The target was Topoisomerase I damage affected protein 2 from Komagataella, possibly a single domain of it. The site comprised a helix, the acidic loop after it and a neighbouring strand. The starting antibody Fv laid its heavy CDR-H3 between helix and strand, while light CDR-L2 met the helix and loop.

Target: MKIEETKQINIESLPLEKDLLVEKIKSAVEDPELELGPELVKKLISEILGELTSKSSLHKFFVNVVRIQGVEGDNLNICNTSGGHWDQHKDGLLNFKVEVEGGILMVSIVWLRSQ

Starting Fv: VH: QVQLVQSGAEVKKPGSSVKVSCKASGGSRRSSSFGWVRQAPGQGLEWVGSVFPSLGIVNYARKFQGRVTITADKSSNIAYMELTSLRFEDTAVYYCARVRRVKITFPPSSTSYQFNVWGQGTTVTVSS VL: QSALTQPPSASGSPGQSVTISCTGTYNDIEGSNQISWYQQHAGKVPKLMIFEVKIRRSGVPDRFSGSKSGNTASLTVSGLQAEDEADYYCSSYNPGLFRWVFGGGTKLTVL

Modelled complex:
């Protein structure tokens, strides 16, 4: 299985350090009561948005998660490509691939400076 | 909610063997990785060994090499630890724990490994 | 004998901060980000608190924090509460060798 994603656009304008975001993602998915599934994804989105909105009131944020699990097949390729029409100096996009046993989460974060 | 359920307490004589089981339940049907950690009475935690079924890897602490065998059934999410040539000092609670691997892939990649869920423990008593 | 050295005990009064050290080799501590902390109340099973040096497991209060400097990892418990009285173990994982080592444990007493 081959999974590809657009990695980042204008990362310097993200109102949160990438390392802190990575830390938040790892903490959120390390939950003893939730296995990989819809509820874990909802929690992950909520915690990412909570952290982002705590750092900036000047942005709108969009978080998308594609959950891939229970898939078998040697010829399956999955690609996630994202784009936007926005302010190239203020707005941006970051993609993560989060691998856990039993599945993959493709996380996309978009920030738009609302001014 | 993921739970690890271990087999019951065992009383064994020196020189014999014990085999402890550990079943992951209450979660997905995915293959799990397991570690075995023991705790002698009044003592700290001591790693015995681990199995990573999806990687085909088993590793043991040097202290137990040659006496311990750890196996796992990928399809049933059951792990086993067998310890042979038992000694009085092998008296301990034997825990299984699930190894959680989380990898975030983008430059640079960041991976973590931790024992995130522990079984209730299996008391093994070695006495004559 | 543990590969990681912890003080056998630590204590503090409610509301104070206590730091528990975990000292090892370069390969086990300074050169590794795979450092975890486990809490074990008397008669209970161990519980993961911190992984990857400083990342809290979901549900762990932010008064628990982890850090590393040189060959020493540290667990700090601020705003100490009665329920924090437990044994605390550090561990290190070497992914190249697929090997864990544990510290000897620290009994934290709340005065």
């Amino acid at each position: 299985m081959k999974i590809e994603e657009t990695k980042q656009i204008n990362i310097e304008s993200l109102p949160l350090e990438k390392d802190l975001l990575v830390e938040k993602i790892k903490s959120a998915v390390e939950d003893p009561e939730l296995e990989l599934g819809p509820e874990l994804v909802k929690k992950l989105i909520s915690e990412i948005l909570g952290e982002l909105t705590s750092k900036s009131s000047l942005h709108k944020f969009f978080v998308n998660v594609v959950r891939i699990q229970g898939v078998e097949g040697d010829n399956l390729n999955i690609c996630n490509t994202s784009g936007g029409h926005w302010d190239q100096h203020k707005d941006g996009l970051l993609n993560f691939k989060v691998e856990v046993e039993g599945g993959i989460l493709m996380v996309s974060i978009v920030w738009l400076r609302s001014q | 909610q993921v739970q690890l359920v271990q087999s019951g307490a065992e009383v064994k004589k020196p020189g014999s063997s014990v085999k402890v089981s550990c079943k992951a339940s209450g979660g997905s049907r995915r293959s799990s990785s397991f570690g075995w950690v023991r705790q002698a009475p009044g003592q700290g935690l001591e790693w015995v060994g681990s199995v990573f079924p999806s990687l085909g890897i088993v590793n043991y602490a040097r202290k137990f090499q040659g006496r311990v065998t750890i196996t796992a059934d990928k399809s049933s999410n059951i792990a086993y630890m067998e310890l042979t040539s038992l000694r009085f000092e092998d008296t301990a609670v034997y825990y299984c724990a699930r190894v959680r691997r989380v990898k975030i892939t983008f430059p640079p990649s960041s991976t973590s490994y931790q024992f995130n869920v522990w079984g209730q423990g299996t008391t093994v008593t070695v006495s004559s | 004998q543990s590969a990681l050295t912890q003080p056998p005990s630590a204590s503090g009064s409610p509301g104070q901060s206590v730091t528990i050290s975990c000292t090892g080799t370069y390969n086990d501590i300074e050169g590794s980000n795979q450092i975890s902390w486990y809490q074990q109340h008397a008669g209970k099973v161990p519980k993961l608190m911190i992984f990857e040096v400083k990342i809290r497991r979901s549900g762990v209060p932010d008064r628990f924090s982890g850090s590393k400097s040189g060959n020493t990892a540290s667990l700090t418990v601020s705003g100490l509460q009665a329920e924090d009285e437990a044994d605390y173990y550090c561990s290190s994982y070497n992914p190249g060798l697929f090997r864990w080592v544990f510290g000897g444990g620290t009994k934290l007493t709340v005065l």

Numbering is sequential along each chain, and residues not marked heavy or light belong to the target. All structures and effects on binding were computed, not measured.

## Candidate 1: heavy R98Y

Heavy Arg98, at the base of CDR-H3, formed a salt bridge with Glu35. With tyrosine there, the candidate ranked lower than the parent sequence. It could not be placed reliably, probably because a neutral ring cannot replace that charge pair.

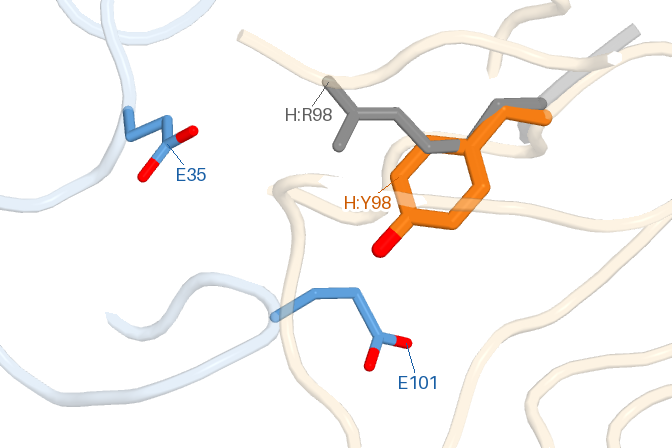
Heavy R98Y beside Glu35 and Glu101, with the old side chain gray, the new one orange and target residues blue. The close-ups each come from a single predicted structure, whose polar contacts are dashed; the text goes by what most predictions agree on, which may be fewer bonds.

## Candidate 2: heavy S33D and R100E

Heavy Ser33 in CDR-H1 grazed Glu101. Heavy Arg100 in CDR-H3 hydrogen-bonded to the Val29 backbone, lay against Glu30 and paired with Glu35. Together the substitutions ranked far lower, and no dependable binding mode emerged. Adding carboxylates to an acidic patch plausibly caused repulsion, though neither change was tested alone.

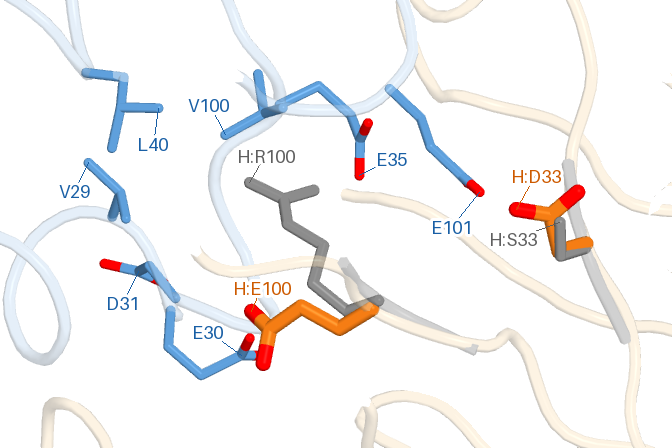
Heavy S33D and R100E overlaid on the parent pose, near Val29, Glu30, Glu35 and Glu101.

## Candidate 3: heavy S28T

Heavy Ser28 in CDR-H1 only brushed Glu35. Threonine left the ranking essentially unchanged, and the parent sequence stayed. The new residue made no persistent contact, suggesting a peripheral position. Elsewhere, heavy Thr105 lost its hydrogen bond to Glu99 at no evident cost.

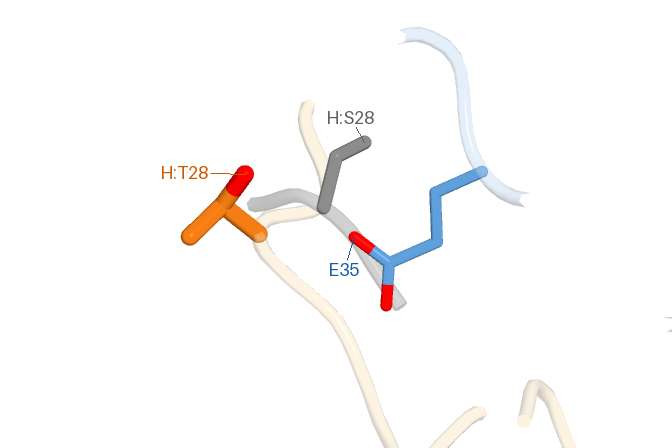
Heavy S28T near Glu35.

## Candidate 4: heavy T105A

Heavy Thr105 in CDR-H3 paired backbone to backbone with Lys97, rested against it and hydrogen-bonded to Glu99. The alanine candidate ranked far lower, with its position on the target uncertain. Since the Glu99 bond had seemed dispensable, the likelier losses were packing and threonine's preference for an extended, strand-like backbone.

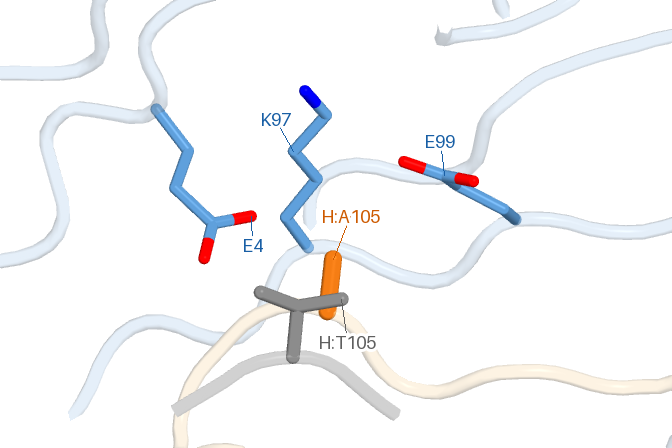
Heavy T105A with Glu4, Lys97 and Glu99.

## Candidate 5: heavy I104P and F106L

In CDR-H3, heavy Ile104 nestled among Val22, Ile25, Lys26 and Val98, while heavy Phe106 touched Lys18 and Phe96. This pair ranked far below the parent sequence and gave no trustworthy complex. Proline may have distorted the strand pairing, but the candidate could not separate the two substitutions.

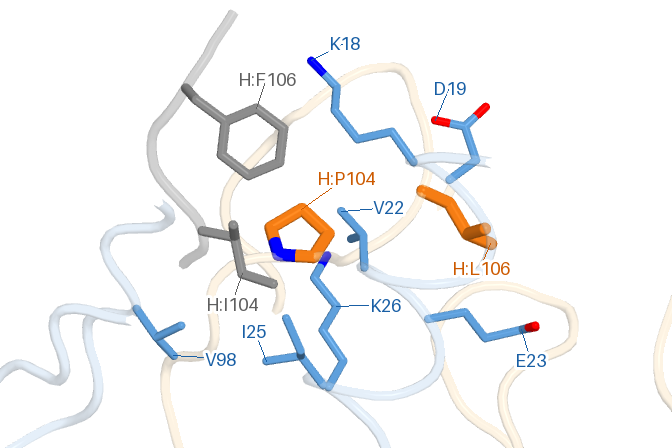
Heavy I104P and F106L overlaid on the parent pose, near Lys18, Val22, Ile25, Lys26 and Val98.

## Candidate 6: light R57K and S58K

In CDR-L2, light Arg57 lay against Glu30 and Pro32. Light Ser58 shared a backbone hydrogen bond with Glu30, touched Asp31 and hydrogen-bonded to Lys43. The double lysine candidate ranked far lower, and its pose was unresolved. A long cation replacing serine could have crowded the loop and repelled Lys43, although either substitution might have contributed.

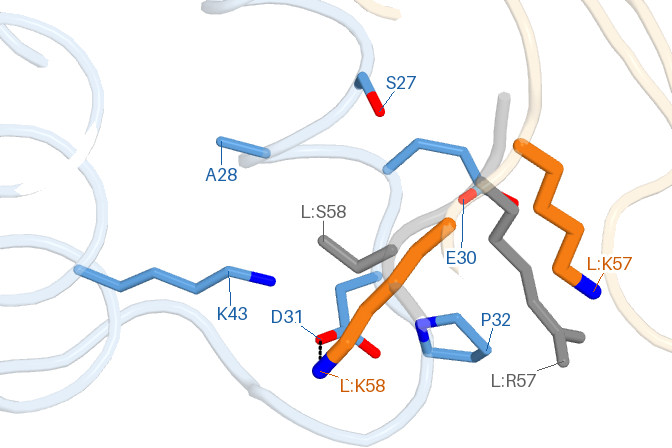
Light R57K and S58K with Glu30, Asp31, Pro32 and Lys43.

## Candidate 7: heavy S110Y

Heavy Ser110, on the returning side of CDR-H3, hydrogen-bonded to Lys26. Tyrosine sent the candidate far lower in the ranking, with no reliable placement. Its ring was perhaps too large to fit beside the helix while keeping that bond.

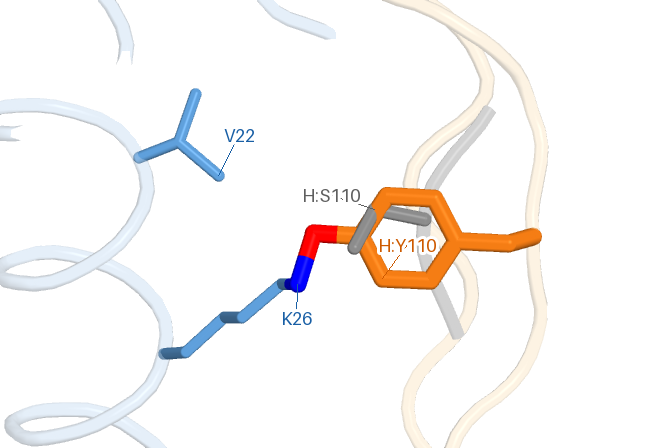
Heavy S110Y with Val22 and Lys26.

## Candidate 8: heavy F106L

This time heavy Phe106, which contacted Lys18 and Phe96, was replaced alone. The candidate ranked higher and became the parent sequence. Leucine kept those partners and added Val22 and Leu94, suggesting that a branched aliphatic chain settled better between helix and strand. Heavy Arg100 gained a salt bridge to Glu30, heavy Arg101 bonded through its backbone to Glu101, and heavy Thr105 traded its Glu99 bond for one to the Lys97 backbone. In hindsight, proline was the likely problem in candidate 5.

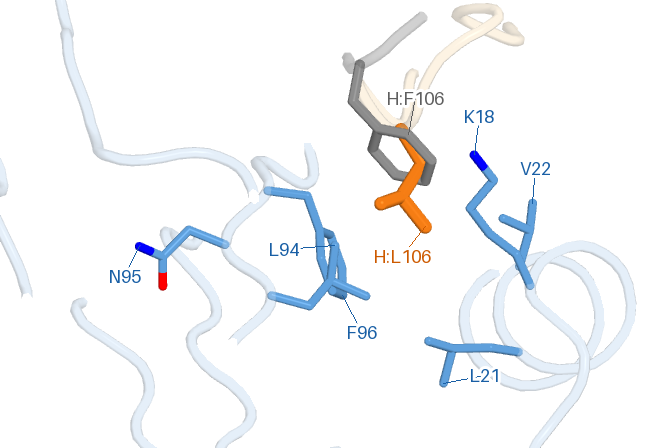
Heavy F106L among Lys18, Leu21, Val22, Leu94 and Phe96.

## Candidate 9: heavy S28D and R98H

Heavy Ser28 now skimmed Glu101 and Gly102, and heavy Arg98 still paired with Glu35. Changing both produced a candidate that ranked far lower. The aspartate touched Gly102, while the histidine scarcely reached Glu101 and made no salt bridge. New hydrogen bonds appeared elsewhere, but the gains at heavy Arg100 and Arg101 vanished. As with tyrosine, losing the arginine's charge was a plausible cause, though the added acid may also have mattered.

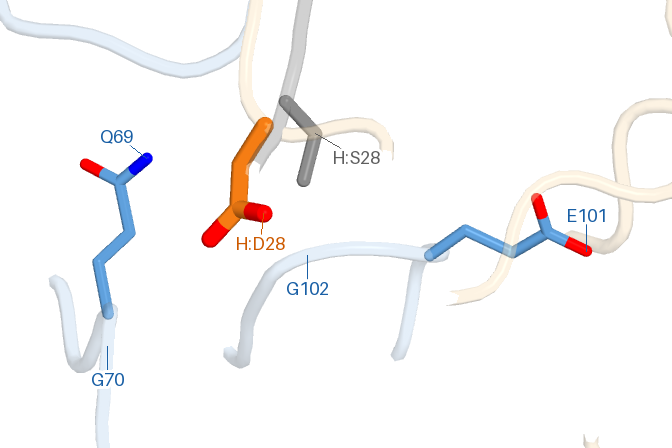
Heavy S28D near Gln69, Gly70, Glu101 and Gly102.

## Candidate 10: heavy I104Q

Heavy Ile104 contacted Val22, Ile25, Lys26, Val98 and, in this parent sequence, Phe96. Glutamine ranked far lower and left the docking uncertain. Burying a polar amide in this largely hydrophobic pocket was probably costly, and like proline it lacked isoleucine's branched shape.

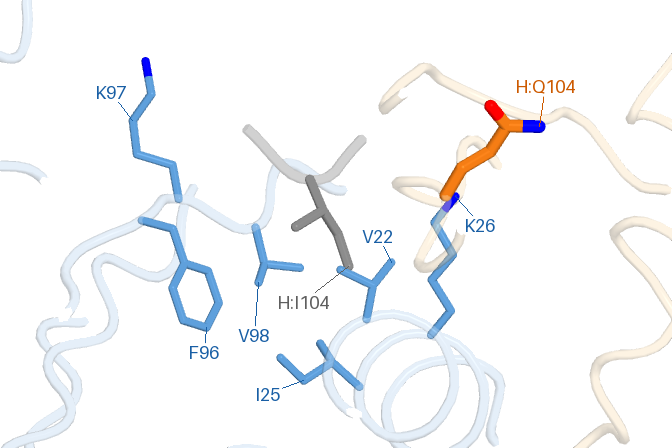
Heavy I104Q overlaid on the parent pose, among Val22, Ile25, Lys26, Phe96 and Val98.

## Candidate 11: heavy V102I

Heavy Val102 in CDR-H3 sat against Val29 and Val100. With isoleucine the candidate ranked higher, and it was carried forward. The residue kept both valine contacts and also reached Glu30, although heavy Arg100 lost its salt bridge there. The extra carbon probably filled spare room while preserving the branching that suits a strand.

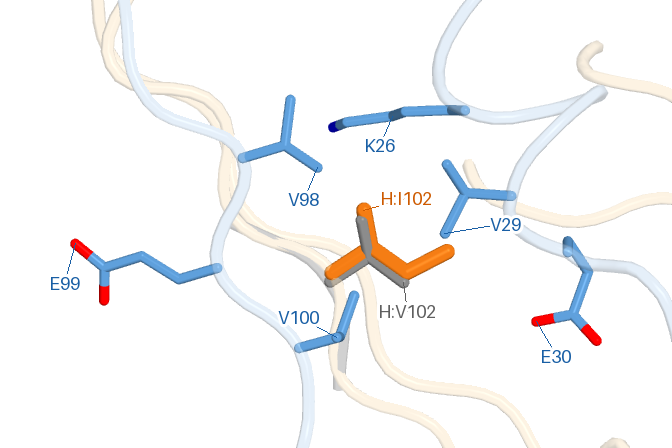
Heavy V102I with Val29, Glu30 and Val100.

## Candidate 12: heavy P107L and P108K

At the CDR-H3 tip, heavy Pro107 hydrogen-bonded through its backbone to Lys18, and heavy Pro108 had no lasting contact. Ranking higher, the double substitution became the new parent sequence. Leucine gave up the Lys18 bond but met Gln8 and Ile11, while lysine made no stable contact. Heavy Leu106 also reached Leu21, and heavy Ile104 let go of Phe96. Added hydrophobic contact or a more pliable tip could explain the gain, but neither substitution was isolated.

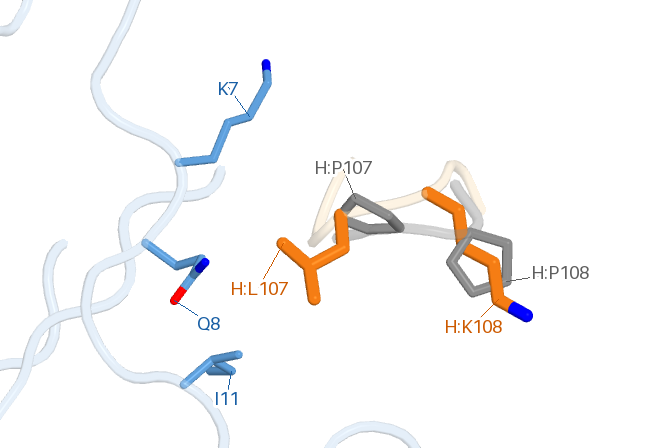
Heavy P107L and P108K near Lys7, Gln8 and Ile11.

## Candidate 13: heavy L106F

Heavy Leu106, now touching Lys18, Leu21, Val22, Leu94 and Phe96, was returned to phenylalanine. The reversion ranked lower, so leucine stayed. The ring touched the same residues, and small gains and losses elsewhere did not explain the result. The preference matched candidate 8 and may reflect how well each shape fitted.

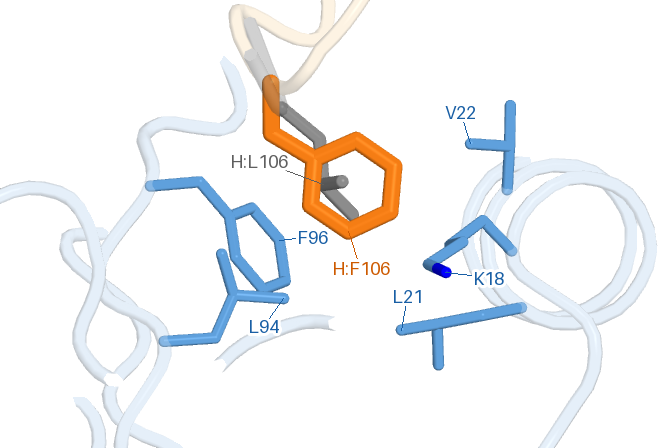
Heavy L106F among Lys18, Leu21, Val22, Leu94 and Phe96.

## Candidate 14: heavy R30K

Heavy Arg30 in CDR-H1 hydrogen-bonded to the Val71 backbone and touched Gly102. Lysine ranked about level with the parent sequence and was not adopted. It kept Gly102 and exchanged the hydrogen bond for a salt bridge with Glu72, apparently an even trade.

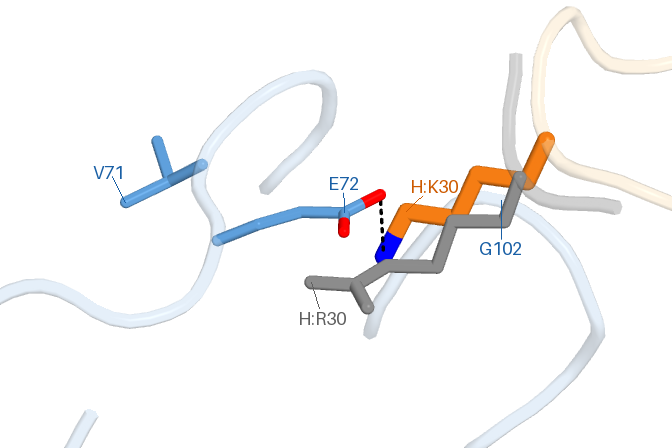
Heavy R30K with Val71, Glu72 and Gly102.

## The resulting design

Candidate 12 was the best overall, carrying heavy V102I, F106L, P107L and P108K. It ranked far higher than the starting Fv, and its interface was predicted with confidence.

Final Fv: VH: QVQLVQSGAEVKKPGSSVKVSCKASGGSRRSSSFGWVRQAPGQGLEWVGSVFPSLGIVNYARKFQGRVTITADKSSNIAYMELTSLRFEDTAVYYCARVRRIKITLLKSSTSYQFNVWGQGTTVTVSS VL: QSALTQPPSASGSPGQSVTISCTGTYNDIEGSNQISWYQQHAGKVPKLMIFEVKIRRSGVPDRFSGSKSGNTASLTVSGLQAEDEADYYCSSYNPGLFRWVFGGGTKLTVL

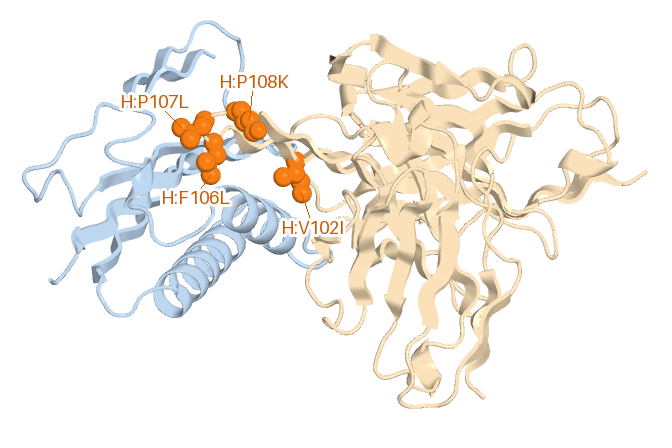
The final complex, with the target pale blue, the binder pale orange and side chains that differ from the start as orange spheres.

## What the target favored

The predictions favored an extended CDR-H3, with heavy Lys103 and Thr105 pairing along the target strand at Glu99 and Lys97. Between strand and helix they favored branched aliphatic side chains: isoleucine at heavy 102 and 104, and leucine at heavy 106. Heavy Leu107 extended this surface to Ile11, though it was tested only together with heavy Lys108.

The acidic patch around Glu30, Glu35 and Glu101 appeared best served by arginines at heavy 98 and 100. Small serines suited heavy 110, beside Lys26, and probably light 58, beside Lys43. At the edge, heavy 28 and 30 tolerated conservative changes.

The predictions argued against glutamine or proline at heavy 104, alanine at heavy 105, aromatic rings at heavy 98, 106 or 110, the lysine pair in light CDR-L2, and new acids facing the target's glutamates.